# Designing a nanobody against UPF0235 protein TEU_07805

Target, UPF0235 protein TEU_07805: MGAKFLKDTKDGALLLIYVQPKAKKNGIEGVDEWRGRLKVRIQAPPVEGKANREVVKFFSKMLGADVEIVGGETSREKTLLIRGLSAEEVRKKLGL

Starting nanobody, numbered sequentially along the chain: EVQLVESGGGLVQAGGSLRLSCVASGIIISEHILAWYRQPPGNERDWVATIIDGGTVYADSVKGRFTVSRDNAKNTLYLQMNSLEPEDTATYYCWDKNSKIWGQGTLVTVSS

Folding the sequences together gives this model.
């Protein structure tokens, strides 16, 4: 059974995350199986798009891909589009 | 120019259902990332659902109750809302991420 937090699309992979801002450093904390989201701590305050920019930067660098938020811009429950990678490729790059 | 026009809002009792429509012009919806948002009275717009080619995703608060879909022949995005609760009361907007254009909104009022 595939991971609930990753889905293939024609343009890349959807990555479902749950963001905890105000962290001392960025990092992946694990999988929230109940929500079906990857838990992520982000070094940014939860205001005015700063967390969103840090999320995009963090995953773009980690995955070597263009990343954009396609859902949940004002929520801790965010959905990312990882362009040009499959869900499997993203899973491998995340070490999952 | 890009236009999105929502319709289908109205007054419904709790537990009821509504289907919202968003008719698009100036874009081909099958080639775009489209979303539904809602703005409760006196609050910020909240994300509801996104549809992209091959995938749909939902806010946790609406999972299992709402379904987003599209009819490419009619260039129309839909939001089927079931098991409505008073907390679903909001103005619902469709949004095209590619063009960054919002619709004008359709009001949904859920009474207890």
């Amino acid at each position: 059974m595939g991971a609930k937090f990753l889905k293939d699309t024609k343009d890349g992979a959807l990555l479902l995350i749950y963001v905890q801002p105000k962290a001392k450093k960025n990092g992946i904390e694990g999988v929230d199986e109940w929500r079906g989201r990857l838990k992520v701590r982000i070094q940014a305050p939860p205001v005015e798009g700063k967390a969103n920019r840090e999320v995009v930067k963090f995953f773009s660098k980690m995955l070597g891909a263009d990343v954009e938020i396609v859902g949940g811009e004002t929520s801790r429950e965010k959905t990312l589009l990882i362009r040009g990678l499959s869900a499997e490729e993203v899973r491998k790059k995340l070490g999952l | 120019e890009v236009q999105l026009v929502e319709s289908g809002g109205g007054l419904v009792q709790a537990g009821g259902s509504l289907r919202l429509s968003c008719v698009a012009s100036g874009i081909i919806i099958s080639e775009h990332i489209l979303a539904w948002y809602r703005q409760p009275p006196g609050n910020e717009r909240d994300w509801v659902a996104t549809i992209i080619d091959g995938g749909t995703v939902y806010a946790d608060s609406v999972k299992g109750r709402f379904t987003v879909s599209r009819d490419n022949a009619k260039n129309t995005l839909y939001l089927q809302m079931n098991s409505l609760e008073p907390e679903d009361t909001a103005t619902y907007y469709c949004w095209d991420k590619n063009s960054k254009i919002w619709g004008q909104g359709t009001l949904v009022t859920v009474s207890s």

Every structure and every conclusion about binding here comes from computational prediction, not measurement.

## CDR2 and CDR3

Problem: What happens when the binder's CDR2 receives the mutation I52V?

Solution: Predicted binding is greatly improved, and this becomes the working design. Ile52 rests against the target's Thr9, Leu14 and Leu81, whereas valine, a carbon smaller, keeps only Thr9. The binder's Asp53 also comes near the target's like-charged Asp11. These changes do not explain the gain, though valine may let the loop settle more comfortably.

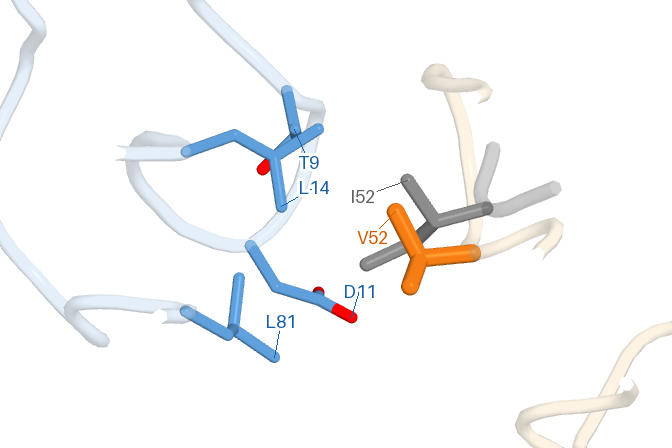
I52V beside target Thr9, Asp11, Leu14 and Leu81, with the old side chain gray, the new one orange and target residues blue. Each close-up shows one of several predicted models, with close polar atoms joined by dashes; the description keeps to bonds found in a majority of the models.

Problem: How does N98R, in CDR3, compare with the working design?

Solution: Predicted binding is essentially unchanged, so Asn98 stays. Neither side chain holds a lasting contact with the target, and the added positive charge apparently finds no partner.

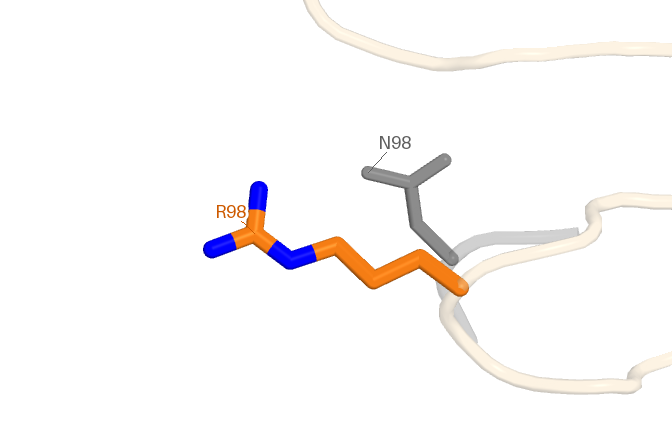
N98R, with no target residue near enough to be drawn.

## The surface around target Val70 and Thr9

Problem: What does I33W/G55I do, with mutations in CDR1 and CDR2?

Solution: It sharply reduces predicted binding and is set aside. The binder's Ile33 only grazes target Glu68, Val70, Leu81 and Arg83, while Gly55 brushes Thr9 and Leu14. The mutant cannot be placed reliably on the target. Added bulk may crowd either site.

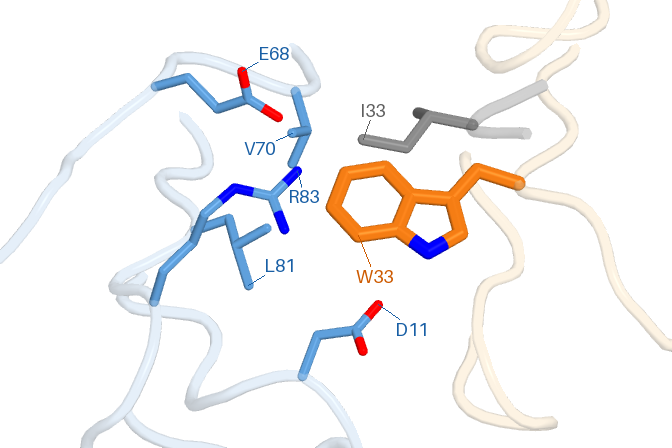
I33W with target Asp11, Glu68, Val70, Leu81 and Arg83.

Problem: How does CDR2 respond to T50L/V52P?

Solution: Predicted binding is greatly reduced, and neither mutation is kept. The binder's Thr50 lies against target Val70 and hydrogen-bonds to its backbone, while Val52 meets Thr9. No dependable complex emerges for the mutant. Leucine lacks threonine's hydroxyl and proline constrains the backbone, so either could be responsible.

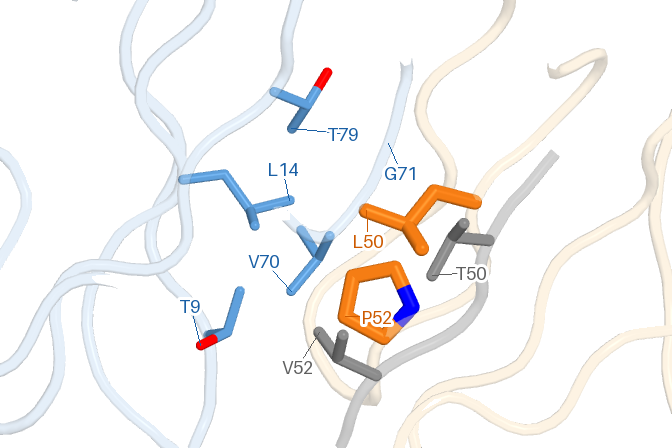
T50L/V52P near target Thr9, Leu14, Val70, Gly71 and Thr79.

Problem: What follows from K97Y/S99N in CDR3?

Solution: This design is dropped, with predicted binding much reduced. The binder's Lys97 lies along target Glu68 and Val70, forming a salt bridge with Glu68 and a hydrogen bond to the Ile69 backbone. Tyr97 stays against Val70 but bonds to its backbone and to Glu73. Position 99 makes no stable contact either way.

The binder's Lys100 takes over the Glu68 salt bridge and Ile33 reaches Leu81, but Asp53 loses its backbone bond with target Lys10, and Asp60 its salt bridge with Arg37. Such scattered changes suggest that the whole binder shifts.

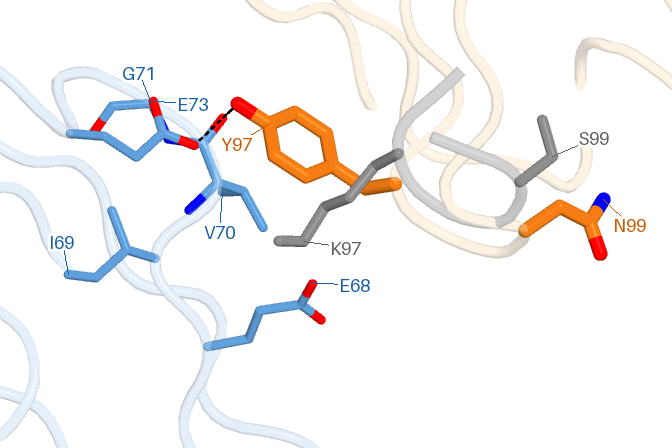
K97Y/S99N with target Glu68, Ile69, Val70, Gly71 and Glu73.

Problem: What is the effect of I33H/G54T, in CDR1 and CDR2?

Solution: Predicted binding is strongly reduced, so the working design stands. The binder's Ile33 sits lightly by target Val70 and its neighbors, and Gly54 skims Asp8, Thr9 and Lys10. The mutant's placement is uncertain. Histidine may be too polar here, or the loop may need glycine's flexibility.

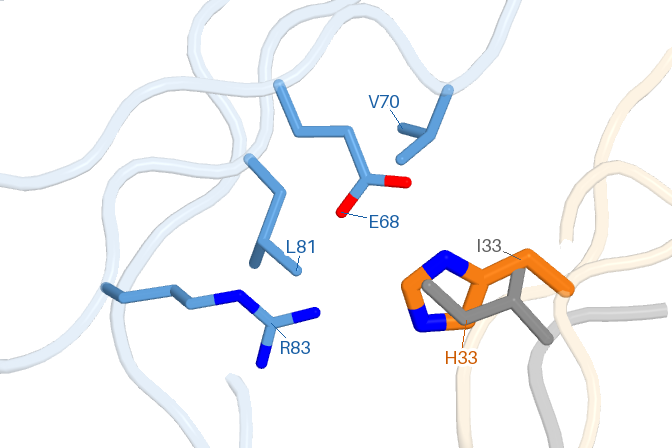
I33H facing target Glu68, Val70, Leu81 and Arg83.

Problem: How does E31S/V52I fare, changing CDR1 and returning to the starting residue at 52?

Solution: Predicted binding is reduced, and the design is discarded. Binder position 31 has no persistent contact before or after. Ile52 adds target Leu81 to the Thr9 contact, and Asp53 moves away from Asp11. Both look helpful, yet the outcome agrees with the earlier preference for valine over isoleucine, although Ser31 may contribute.

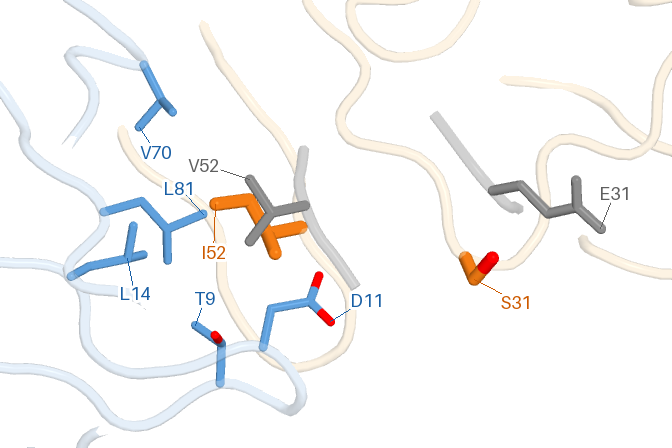
E31S/V52I with target Thr9, Asp11, Leu14, Val70 and Leu81.

Problem: What does D53G/G55Y do within CDR2?

Solution: It greatly reduces predicted binding and is not retained. The binder's Asp53 leans on target Lys10, and their backbones share a hydrogen bond, whereas Gly53 only brushes Thr9 and Asp11. Tyr55 settles against Lys7 and Thr9, and the binder's Ser30 backbone bonds to Lys10, but the salt bridge from Asp60 to target Arg37 disappears. Glycine may loosen the loop, or tyrosine may displace it.

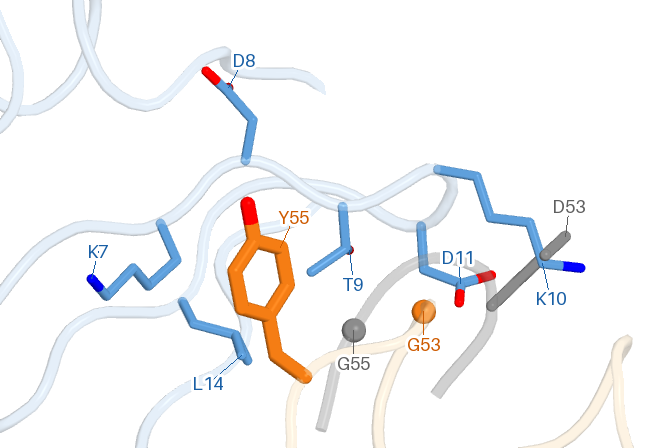
D53G/G55Y along target Lys7, Asp8, Thr9, Lys10, Asp11 and Leu14.

Problem: And T50W/G54D, also in CDR2?

Solution: Predicted binding is severely reduced, and we keep the working design. Tryptophan puts a large ring where the binder's Thr50 bonds to the target's Val70 backbone. Aspartate puts a negative charge where Gly54 passes target Asp8. Either could hurt, but no trustworthy complex is available to show which.

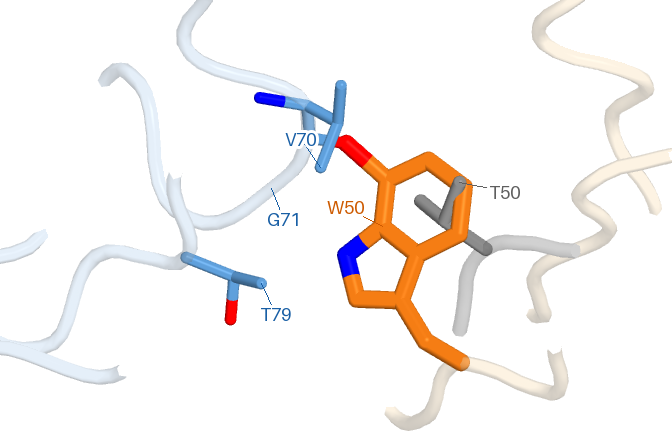
T50W beside target Val70, Gly71 and Thr79.

Problem: What happens when these two CDR2 threonines become hydrophobic, in T50I/T56V?

Solution: Predicted binding is heavily reduced, and both threonines stay. The mutant finds no convincing position on the target. Both replacements keep threonine's branched shape but lack its hydroxyl. Since the binder's Thr56 only skims target Lys7 and Leu14, losing the bond from Thr50 to Val70 is the likelier cause.

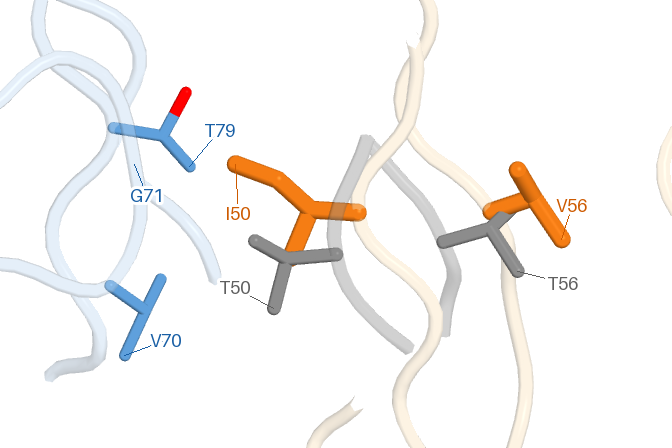
T50I/T56V, with target Val70, Gly71 and Thr79 drawn.

Problem: What does I33T do on its own in CDR1?

Solution: It reduces predicted binding, so Ile33 remains. Threonine gives up isoleucine's light contacts with target Glu68, Val70, Leu81 and Arg83, and the binder's Lys97 loses its bond to the Ile69 backbone. This single mutation suggests that even loose hydrophobic cover near Val70 is useful.

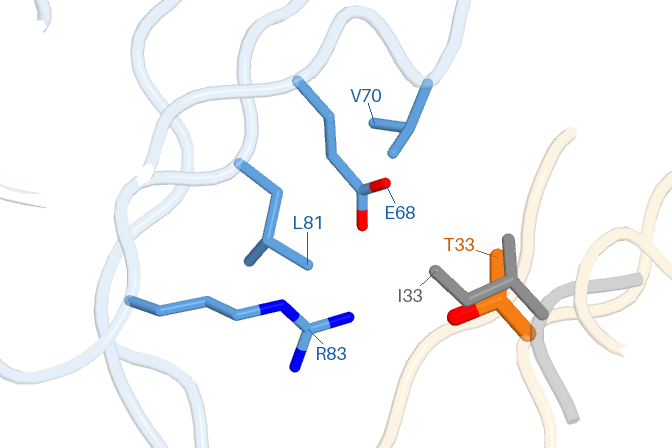
I33T opposite target Glu68, Val70, Leu81 and Arg83.

Problem: How does the CDR2 pair T50W/D53E behave?

Solution: Predicted binding is greatly reduced, and the pair is abandoned. The binder's Thr50 and Asp53 bond to target Val70 and Lys10 respectively, and no reliable arrangement emerges without them. Glutamate preserves the charge, and the other Trp50 design fares similarly, so suspicion falls on tryptophan without clearing Glu53.

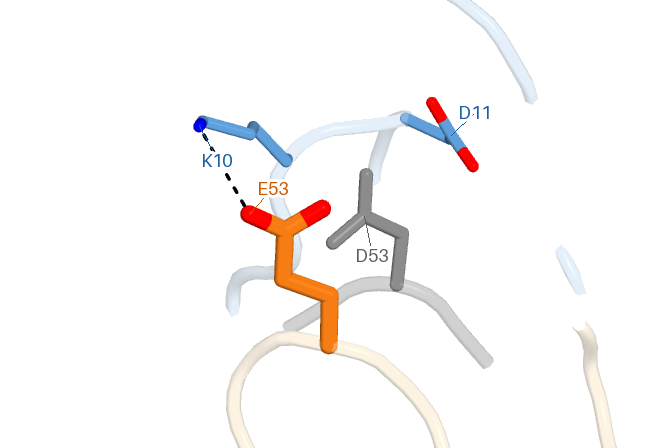
D53E next to target Lys10 and Asp11.

## CDR2 along target Lys7, Leu14 and Thr79

Problem: What comes of E31T/G55V, in CDR1 and CDR2?

Solution: Predicted binding is improved, making this the new working design. Binder position 31 still has no lasting contact. Where Gly55 only brushed the target, Val55 nestles against Lys7, Thr9 and Leu14. The binder's Val57 also reaches Lys7, and Asp53 trades its backbone-to-backbone bond for another hydrogen bond to the Lys10 backbone. Valine plausibly fills a shallow hydrophobic space, though removing the charge at 31 could also help.

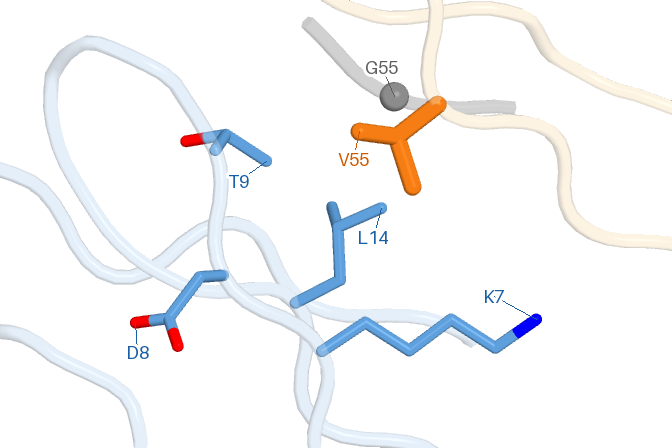
G55V with target Lys7, Asp8, Thr9 and Leu14.

Problem: What does V57T/K97H change, in CDR2 and CDR3?

Solution: It improves predicted binding, and both mutations enter the working design. The binder's Thr57 keeps valine's contacts with target Lys7 and Thr79, adds Leu16, and hydrogen-bonds to Thr79. His97 stays against Val70 and replaces lysine's salt bridge to Glu68 with a hydrogen bond.

Elsewhere, the binder's Ile33 closes onto Val70, Val52 reaches Leu14, and the Tyr58 backbone bonds to Arg37. Threonine's hydroxyl on a valine-like shape is an attractive explanation, but neither mutation is tested alone.

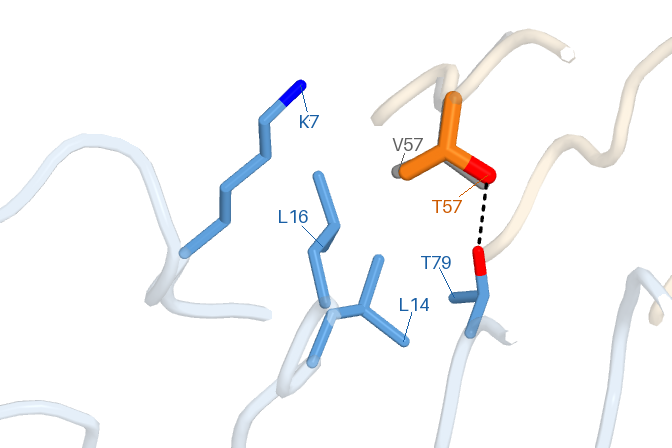
V57T among target Lys7, Leu14, Leu16 and Thr79.

Problem: Where does T56K/A59L, in CDR2, leave us?

Solution: Predicted binding is about unchanged, and the working design stays as it is. The binder's Thr56 bonds through its backbone to target Lys7, whereas Lys56 holds no regular contact. Ala59 grazes Glu77, and Leu59 merely grazes Ser75 as well. Both positions seem peripheral, unless their effects cancel.

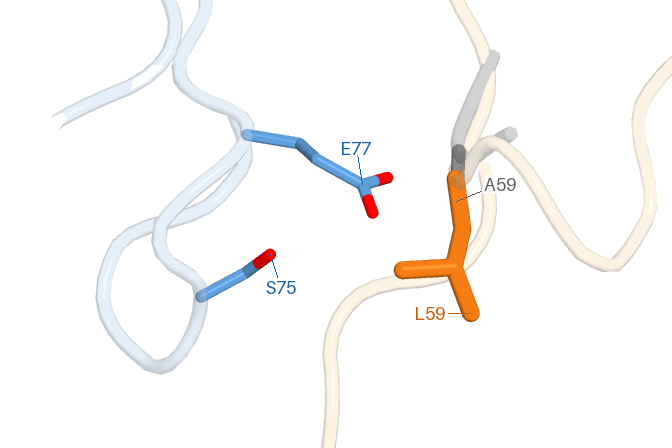
A59L near target Ser75 and Glu77.

Problem: How does T56F/T57P fare in the same stretch?

Solution: Predicted binding is reduced, so neither mutation carries forward. The binder's Phe56 loses the backbone bond to target Lys7. Pro57 touches Leu14, Leu16 and Thr79, but gives up Lys7 and the hydrogen bond to Thr79. The salt bridge from binder Asp60 to Arg37 also goes. Since the preceding design tolerates losing the bond at 56, proline is the stronger suspect.

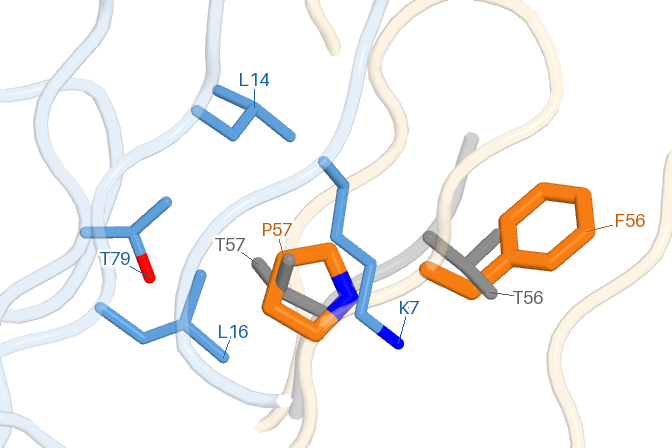
T56F/T57P with target Lys7, Leu14, Leu16 and Thr79.

## CDR2 facing target Val70 and Lys10

Problem: What is the result of T50R/D53G?

Solution: Predicted binding is greatly reduced, and the design is set aside. The binder's Thr50 and Asp53 bond to the backbones of target Val70 and Lys10, and the mutant has no credible placement. Arginine may be too long for the site, though Gly53 also appears in an earlier design that fares poorly.

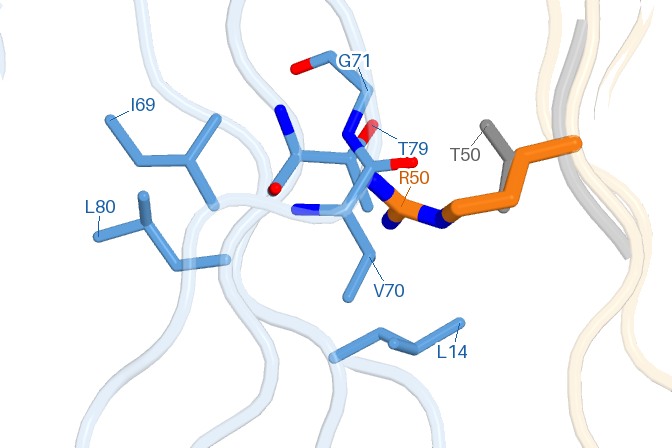
T50R laid onto the earlier design's pose, with target Leu14, Ile69, Val70, Gly71, Thr79 and Leu80.

Problem: What do two aromatic rings do, in V52Y/V55H?

Solution: They leave predicted binding roughly unchanged, and the valines are kept. The binder's Tyr52 retains target Thr9, exchanges Leu14 for Lys10, Asp11 and Leu81, and hydrogen-bonds to Asp11. His55 keeps Lys7 and Leu14, loses Thr9, and bonds to the Asp8 backbone.

Meanwhile, binder Thr56 loses its bond to Lys7, Thr57 its packing against Thr79, and Asp60 its salt bridge with Arg37. Gains and losses may balance, and small size is evidently no strict requirement at 52 or 55.

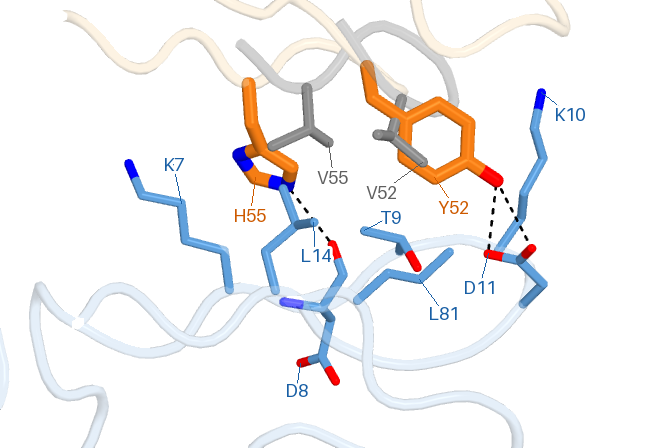
V52Y/V55H with target Lys7, Asp8, Thr9, Lys10, Asp11, Leu14 and Leu81.

## The interface as a whole

The best design carries E31T/I52V/G55V/V57T/K97H. Its predicted binding is greatly improved over the start, and its interface is modelled with confidence.

Its sequence is: EVQLVESGGGLVQAGGSLRLSCVASGIIISTHILAWYRQPPGNERDWVATIVDGVTTYADSVKGRFTVSRDNAKNTLYLQMNSLEPEDTATYYCWDHNSKIWGQGTLVTVSS

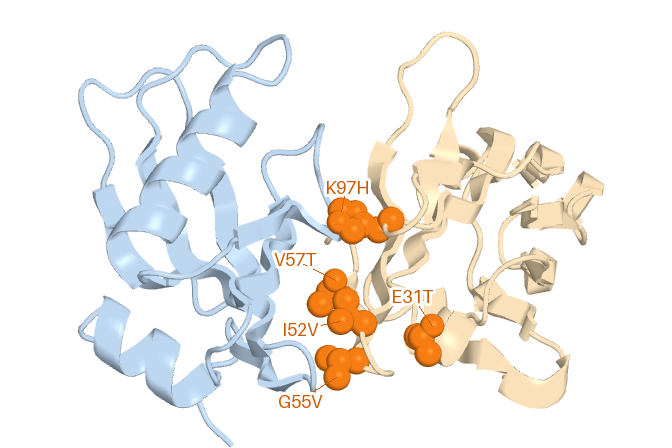
The whole final complex, with the target pale blue, the binder pale orange and side chains that differ from the start as orange spheres.

The predictions favor a binder that covers the target's exposed strands with modest side chains and well-placed hydrogen bonds. Around target Val70, they favor hydrophobic Ile33, Thr50 bonding to the backbone, and His97 also reaching Glu68. Every design replacing Thr50 loses a reliable placement, although each carries a second mutation.

Across target Lys7, Thr9 and Leu14, the favored binder has compact valines at 52 and 55, with Asp53 holding the Lys10 backbone and Thr57 offering a hydroxyl to Thr79. The framework completes the modelled interface: Tyr37 bonds to target Glu73, the Arg45 backbone bonds to Thr74, Trp47 covers Gly71 and Gly72, and Asp60 pairs with Arg35 and Arg37.

The predictions argue against threonine at binder position 33 and isoleucine at 52. Less directly, they discourage replacing Thr50 or Gly54, rings at 33, glycine at 53, proline at 57 and tyrosine at 97. Extra contacts alone do not ensure better predicted binding, particularly when they come at the cost of those elsewhere.